Side-chain replacements in a minibinder against a bacterial SIS domain protein

The target was a bacterial protein containing a SIS (sugar isomerase) domain.

Target sequence: MKESTYAVVDTLIARYPALAVCAADVRTAIEALVTSYRAGGKLIVCGNGGSASDAEHIVGELMKGFLLPRHLGEDMLEKLHAACDASDPKTVDYLMQNLQGALPAISLPSQLAISTAFSNDQAPDLTFAQQVLGLGKPEDILLGITTSGNSKNVLYAFRMARALGMKTIALTGASGGKCASDGCADITIKAPADETYQIQEYHLPIYHALCIAVEEEFFGA

The site was built mainly from target helices and loops. It ran from Gly49, Ala52, Ser53 and Glu56, past Pro109 and Ser110, along a helical stretch from Leu112 to Asn120, and on to Pro124, Asp125 and a polar patch around Lys152. The binder, a 93-residue minibinder, met it with its second and third helices.

Starting binder: HKSDAENAKELAEGTVAFKQHYGEAEAVIRRKKNEEGDPDADDYMSMLQTYQFQFDLYTKAYLGAGDLEMAAKAVQRLASAVKGFRKWVEAQN

In silico complex, binder last:
């Protein structure tokens, strides 16, 4: 990883000294994310309640520019010209000017059709695992956000992801719960708090640092 | 092809149903926590809150686009899903 990418972790700890206890795991998670994206993988994110909102937030910061410009390159310009009518150059210009380079990511809690269908007809606690089965590739990463570390629907998703050969990252509270045991998450980032709202407050700067670091690695100078 | 008035009525009915089923699920979860000492009750509550997250997300999106029909369909799907979720929670030991 670049020196500027390491600086993101150092800045996180300088702003939030209590997060020093998980700095090594944050660094390891960034390395896994960079490896996955270099292999052409995507990030799949799940969580419940307030962690469902966190999953949406993470995807929003990866799928377009967060802190850096992410201009589309000449290869995309040529592909757009090949796909668009030569008599309509304004469409290609509009797309090139307004679209931004993406780090592929998808949030599972927002998928209404599969969530409601599976809750009615199958098992409500398997809706995340079912989506991982449909979407997951070995080069992908599952990020499961669970303040207790014990949310059954997140644990089932981790089991499915591991069966598919994916790396698994958990974002938890201080205990790590069952996510920290063998066979669940490969990497567990333990926010240093026990109360759900305090854990979620720490999760915000942690996942901002993850997003900033991967953006810096791929779009930084 | 339904009129805007028909779609608005279905949206309102679905919203009432969603809120009713949500309240029933919440009561079941609270009983499991307070009376049965179920260690998973907080996780069930978080799962229930994800349906509220979806309700807010999809109603705002469809109503912002002026699509009453899709808003009504989304809310009815969610009401049904919460009803199924409550039954599932009741069946957990």
């Amino acid at each position: 990883m670049k020196e500027s990418t390491y600086a993101v972790v150092d800045t996180l700890i300088a702003r939030y000294p209590a997060l020093a206890v998980c700095a090594a795991d944050v660094r390891t998670a960034i390395e896994a994310l960079v490896t996955s994206y270099r292999a052409g993988g995507k990030l799949i994110v799940c969580g419940n309640g307030g962690s469902a909102s966190d999953a949406e937030h993470i995807v929003g910061e990866l799928m377009k520019g967060f802190l850096l410009p992410r201009h589309l390159g000449e290869d995309m310009l040529e592909k757009l010209h090949a796909a668009c009518d030569a008599s309509d150059p304004k469409t290609v210009d509009y797309l090139m000017q307004n679209l931004q380079g993406a780090l592929p990511a998808i949030s599972l809690p927002s998928q209404l059709a599969i969530s409601t269908a599976f809750s009615n007809d199958q098992a409500p606690d398997l809706t995340f695992a079912q989506q991982v089965l449909g979407l997951g590739k070995p080069e992908d990463i599952l990020l499961g956000i669970t303040t207790s570390g014990n949310s059954k629907n997140v644990l089932y998703a981790f089991r499915m992801a591991r069966a598919l050969g994916m790396k698994t990252i958990a974002l938890t509270g201080a205990s790590g719960g069952k996510c920290a045991s063998d066979g669940c998450a490969d990497i567990t980032i333990k926010a240093p708090a026990d109360e759900t709202y305090q854990i979620q407050e720490y999760h915000l700067p942690i996942y901002h640092a993850l997003c900033i670091a991967v953006e810096e690695e791929f779009f930084g100078a | 092809h339904k009129s805007d008035a028909e779609n608005a009525k279905e949206l309102a009915e679905g919203t009432v149903a969603f809120k009713q089923h949500y309240g029933e699920a919440e009561a079941v979860i609270r009983r499991k926590k307070n009376e049965e000492g179920d260690p998973d009750a907080d996780d069930y509550m978080s799962m229930l809150q994800t349906y509220q997250f979806q309700f807010d997300l999809y109603t705002k999106a469809y109503l912002g686009a002026g699509d009453l029909e899709m808003a009504a369909k989304a809310v009815q799907r969610l009401a049904s899903a919460v009803k199924g979720f409550r039954k599932w929670v009741e069946a957990q030991n």

Everything described here is computational: structures and outcomes alike came from prediction, not from an assay. Each variant was made from the running best and compared with it, and all replacements were in the binder.

Variant 1. S80D replaced a third-helix serine that hydrogen-bonded to target Asn120. The replacement appeared inconsequential for predicted binding and was not kept. Asp80 only grazed Asn120, while binder Asp43 gained hydrogen bonds to target Ser148 and Ser151. The serine's bond was probably dispensable, or its loss was offset.

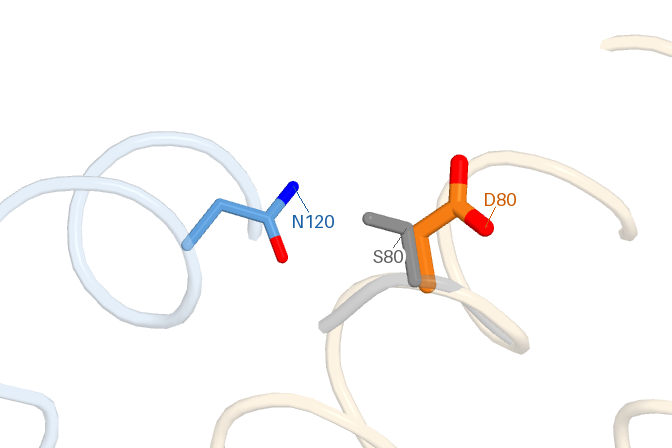
S80D beside target Asn120, with the old side chain gray, the new one orange and target residues blue. Dashes in these pictures mark polar contacts in a single prediction; the discussion ignores those that don't recur across predictions.

Variant 2. S46E/Y58H/S80K changed two second-helix residues along with Ser80. Ser46 had shared a backbone hydrogen bond with target Gly49, and Tyr58 had packed against target Ser110 and Leu112 and bonded to both backbones. The modelled interface became neither stronger nor weaker, so the starting design stayed. Glu46 kept the backbone bond and added one to target Thr147, and Lys80 rested against Asn120. His58 retained the Ser110 bond and Leu112 packing, suggesting that a polar ring could do much of the tyrosine's work.

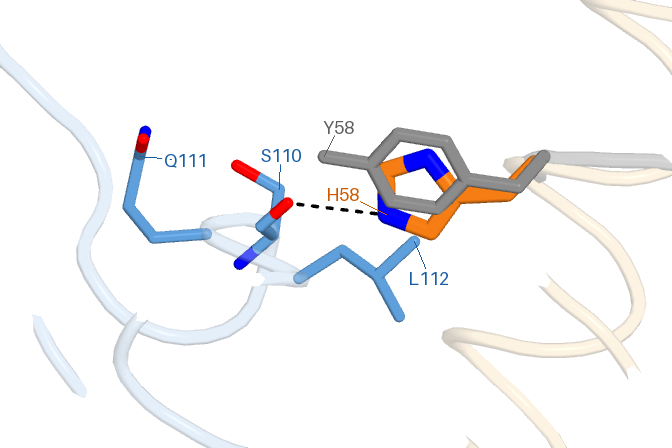
Y58H with target Ser110, Gln111 and Leu112.

Variant 3. Q54M replaced a second-helix glutamine that hydrogen-bonded to target Ser115 and the backbone of Pro109. With it in place, the binder was predicted to outbind the running best, and Q54M was carried forward. Met54 packed against target Leu112 and Ser115. Binder Asp43 and Tyr44 gained hydrogen bonds to the patch around Lys152, while Met47 and Phe53 lost some packing. A flexible nonpolar chain probably suited Leu112 better than an amide, which must shed water to be buried.

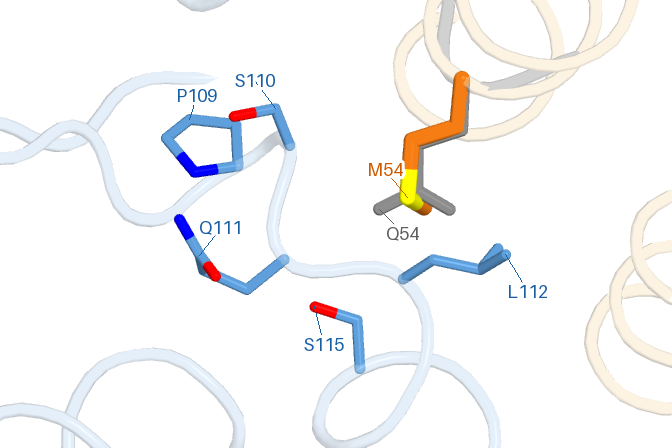
Q54M among target Pro109, Ser110, Gln111, Leu112 and Ser115.

Variant 4. G84S added a side chain to the third helix, where glycine had scarcely reached target Ser119. It appeared to leave predicted binding about unchanged and was set aside. Ser84 packed against and hydrogen-bonded to target Asn120, and the backbone of binder Ala81 bonded to Ser119, but binder Tyr44 lost its bond to Lys152. The gains and the loss may have cancelled.

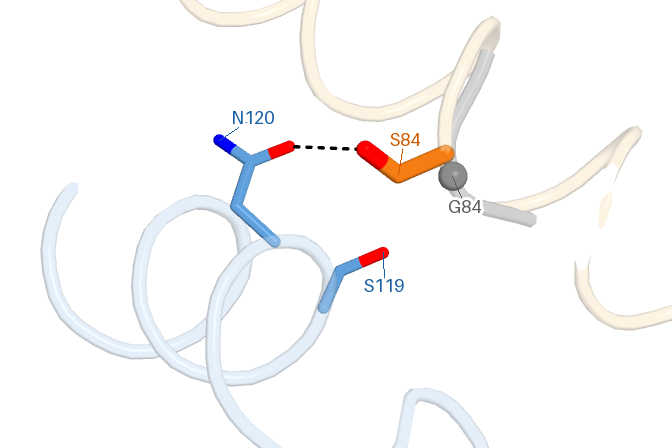
G84S near target Ser119 and Asn120.

Variant 5. S46E/Q49E/G84S paired the same serine with two second-helix glutamates. Ser46 had packed against target Asn48 and bonded to Gly49, which Gln49 only brushed. The computed interface was about as strong as before, and the running best stood. Glu46 kept the backbone bond, Glu49 remained marginal, and Ser84 again engaged Asn120. Position 46 probably tolerated change because its bond needed no particular side chain.

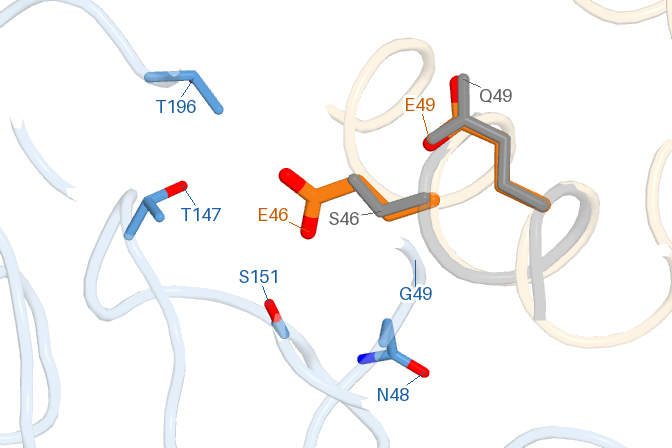
S46E/Q49E with target Asn48, Gly49, Thr147, Ser151 and Thr196.

Variant 6. Y51L/Y58L/S80T altered three hydroxyl-bearing residues. Tyr51 had packed against and bonded to target Ser119, Tyr58 had bonded to the Ser110 and Leu112 backbones, and Ser80 to Asn120. The binder was predicted to underperform the running best by a wide margin. All those hydrogen bonds disappeared, as did those of binder Asp43 and Tyr44, although Leu58 still packed on Leu112 and a few contacts formed elsewhere. Leucine cannot hydrogen-bond through its side chain, so losing both tyrosines was a plausible cause, though three changes shared the result.

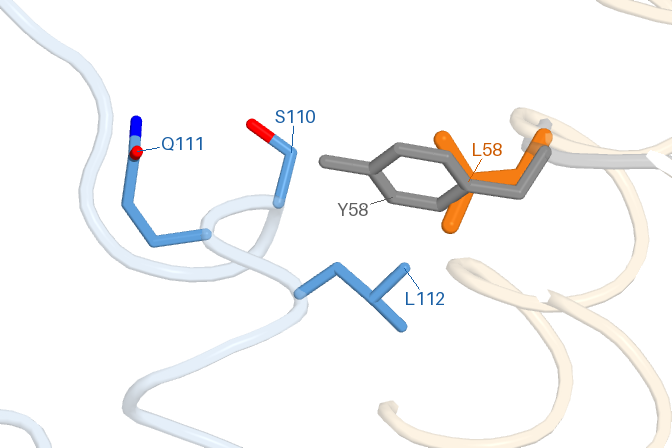
Y58L, one of this variant's replacements, with target Ser110, Gln111 and Leu112.

Variant 7. Y58L alone tested the tyrosine that packed on target Leu112 and bonded to the backbone there and at Ser110. It appeared detrimental to predicted binding, though less so than variant 6, and was dropped. Leu58 preserved the packing but neither bond. Nonpolar contact alone therefore seemed insufficient beside these backbone groups.

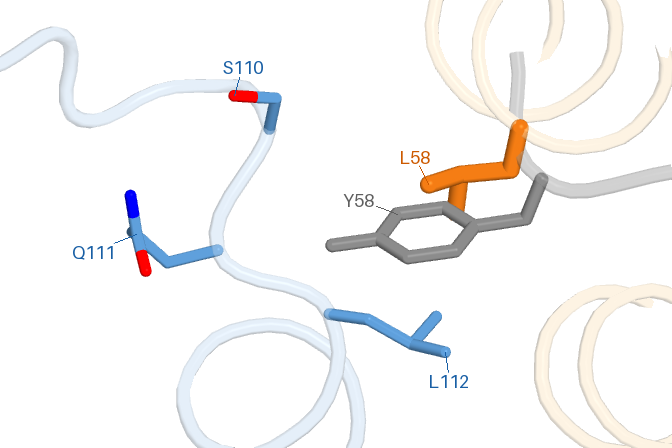
The single replacement Y58L beside target Ser110, Gln111 and Leu112.

Variant 8. M47R/F53Y/Y58R changed three second-helix residues. Met47 had packed against target Asp125 and Asn153, Phe53 against Ala52, Ser53 and Glu56, and Tyr58 had held Ser110 and Leu112. The predicted interface became far weaker. The binder could not be placed reliably, so there were no new contacts to interpret. Two long, charged arginines may have fitted poorly into packing positions, but no replacement could be singled out.

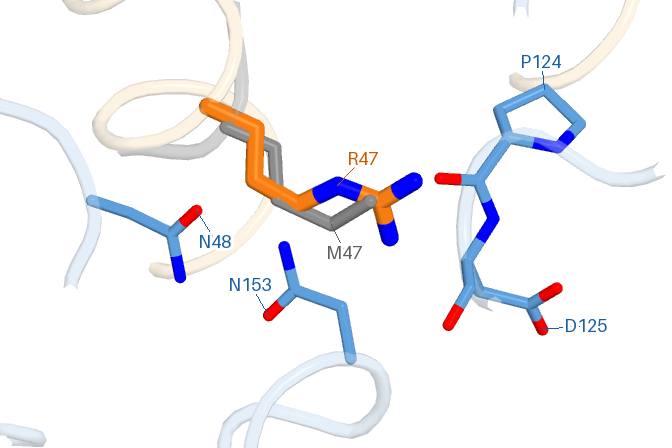
M47R with target Asn48, Pro124, Asp125 and Asn153.

Variant 9. T50I replaced a second-helix threonine that hydrogen-bonded to the backbone of target Gly49. With it in place, the binder fell far below the running best in predicted binding, and its position on the target became uncertain. Isoleucine is branched like threonine but is larger and lacks the hydroxyl. It probably removed an anchoring bond, crowded the target loop, or both.

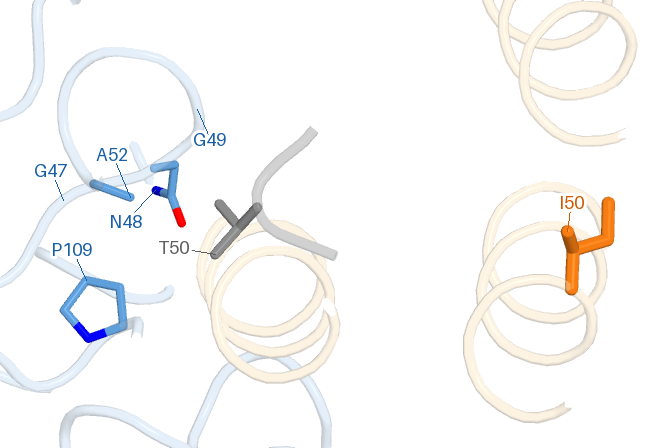
T50I, laid onto the earlier design's pose, near target Gly47, Asn48, Gly49, Ala52 and Pro109.

Variant 10. Y44R/F53Y/Y58H replaced three second-helix aromatics. Tyr44 had bonded to target Lys152, Phe53 had lain against Ala52, Ser53 and Glu56, and Tyr58 against Leu112, with its backbone bonds. The set appeared to harm predicted binding and was not kept. Arg44 found no stable partner, Tyr53 packed as phenylalanine had, His58 kept the Ser110 bond and Leu112 packing, and binder Met54 lost touch with Leu112. Since Y58H had been tolerated in variant 2, the other changes or the weakened Met54 packing may have mattered more.

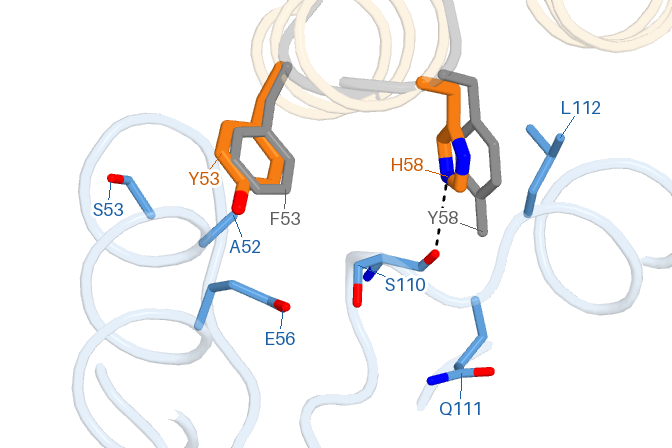
F53Y/Y58H with target Ala52, Ser53, Glu56, Ser110, Gln111 and Leu112.

Variant 11. D40Q/M47Q/L57M also lay in the second helix. Asp40 had formed a salt bridge with target Lys152, Met47 had packed on Asp125 and Asn153, and Leu57 had grazed Ser110. Under these replacements the modelled interface weakened. Gln40 merely packed on Lys152, Gln47 kept only Asn153, and binder Asp43 and Tyr44 lost their hydrogen bonds. Losing the charge pair and some methionine packing probably outweighed the closer contact of Met57 with Ser110.

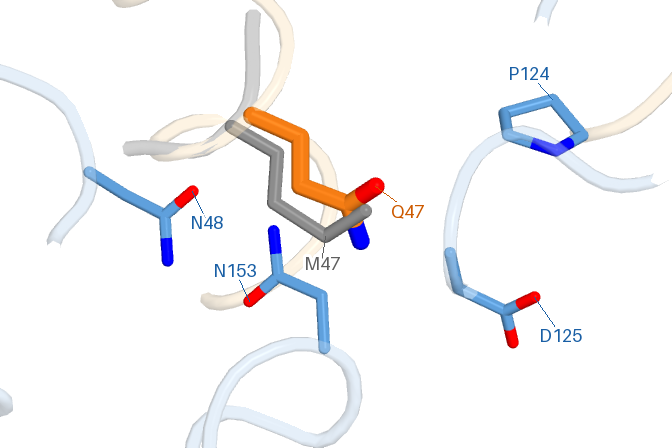
M47Q near target Asn48, Pro124, Asp125 and Asn153.

Variant 12. M47E/Y58L/F85V changed Met47 beside target Asp125, Tyr58 beside Leu112, and third-helix Phe85, which packed on Pro124. The binder was expected to bind far more weakly than the running best, and no dependable pose emerged. Y58L had already been costly alone. Glutamate may also have been repelled by Asp125, and valine may have been too short to cover Pro124.

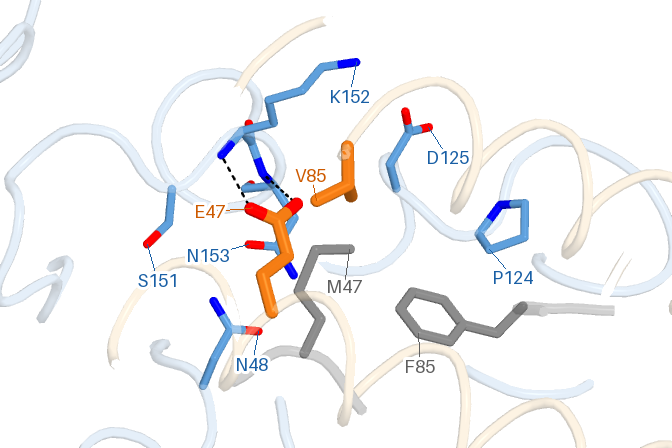
M47E/F85V with target Asn48, Pro124, Asp125, Ser151, Lys152 and Asn153.

Variant 13. R77M/S80D/G84S lay along the third helix. Arg77 had bonded to the backbone of target Ala113 and both bonded to and packed on Thr116; Ser80 had bonded to Asn120, and Gly84 had skimmed Ser119. The set appeared beneficial to predicted binding, and all three joined Q54M in the running best. Met77 packed on Leu112 and Ala113, Ser84 bonded to Asn120, and Asp80 hardly reached it. Binder Ala81 gained a backbone bond to Ser119 and Met47 regained Pro124, while Asp43 and Tyr44 lost their hydrogen bonds. More nonpolar cover for Leu112 was a plausible reason, but R77M was never tested alone, and the other two, each neutral earlier, may have helped in combination.

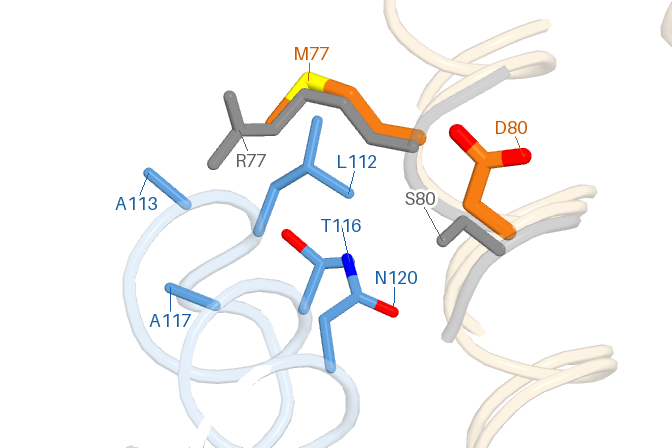
R77M/S80D along target Leu112, Ala113, Thr116, Ala117 and Asn120.

Variant 14. M54V replaced the methionine that packed on target Leu112 and Ser115. The computed interface became weaker, and methionine stayed. Val54 made only glancing contact with Pro109, Ser110 and Leu112. The position apparently needed reach as well as nonpolar character.

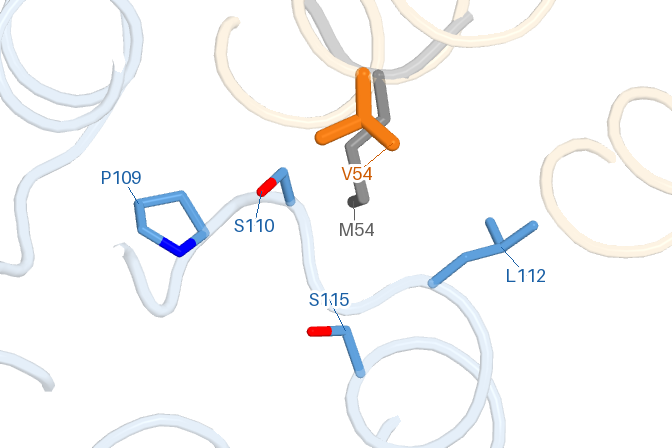
M54V with target Pro109, Ser110, Leu112 and Ser115.

Variant 15. T50I/Y51I/L78I introduced three isoleucines. Thr50 had bonded to target Gly49, Tyr51 to Ser119, and third-helix Leu78 had packed on Leu112. The binder was predicted to trail the running best badly and could not be positioned with confidence. T50I alone had done the same, so little could be learned about the other two.

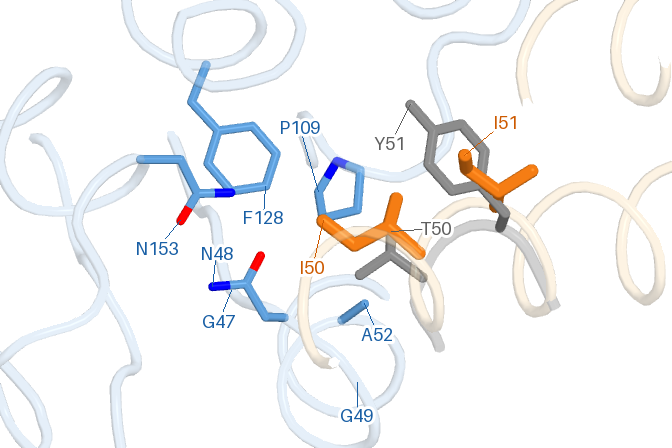
T50I/Y51I, laid onto the earlier design's pose, with target Gly47, Asn48, Gly49, Ala52, Pro109, Phe128 and Asn153.

Variant 16. D43E/F53D/L57Q changed second-helix residues that had packed on target Ser151, packed on Ala52, Ser53 and Glu56, and brushed Ser110, respectively. The set appeared strongly detrimental to predicted binding and was dropped. Glu43 gained hydrogen bonds to Ser148 and Ser151, but Asp53 scarcely reached Gly49 and Ser53, and Gln57 remained marginal. The likeliest cause was exchanging a broad ring for a short acid near target Glu56, although F53D was not isolated.

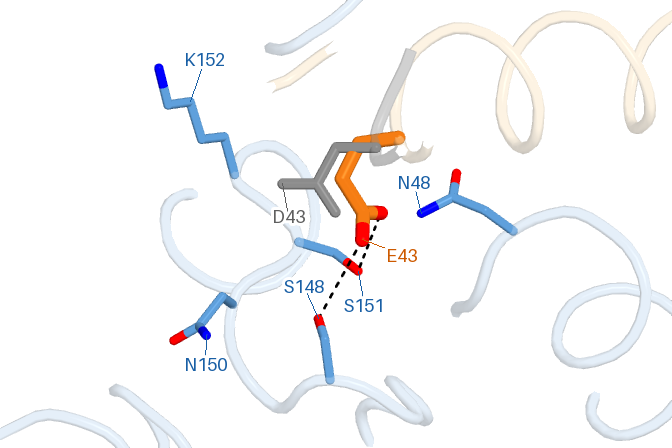
D43E beside target Asn48, Ser148, Asn150, Ser151 and Lys152.

The best design overall was variant 13, carrying Q54M/R77M/S80D/G84S. It was predicted to bind far better than the starting design, with a confidently modelled interface.

Final binder: HKSDAENAKELAEGTVAFKQHYGEAEAVIRRKKNEEGDPDADDYMSMLQTYQFMFDLYTKAYLGAGDLEMAAKAVQMLADAVKSFRKWVEAQN

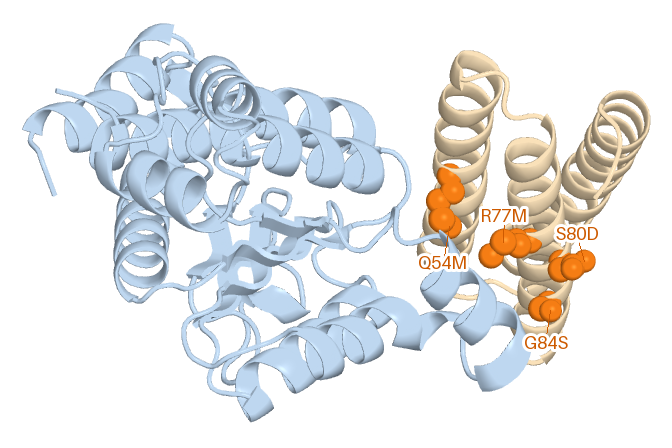
The final complex, with the target pale blue, the binder pale orange and side chains that differ from the start as orange spheres.

The predictions favored nonpolar packing around target Leu112, supplied by binder Met54, Met77 and Leu78, with a long side chain at 54. They also favored polar groups facing the target backbone: a small hydroxyl residue at binder position 50 for Gly49, and a hydrogen-bonding ring at 58 for Ser110. Single replacements supported these preferences at 50, 54 and 58.

Less direct evidence favored keeping binder Phe53 against target Ala52, Ser53 and Glu56, Tyr51 bonded to Ser119, Asp40 paired with Lys152, and Met47 and Phe85 over Pro124, where Trp88 also packed but was never varied. Binder positions 46, 49, 80 and 84 tolerated the polar replacements seen in the neutral variants, and extra hydrogen bonds there did not by themselves improve predicted binding. The changes to avoid were isoleucine at 50, valine at 54 and leucine at 58, and probably charged residues at the packing positions 47 and 53.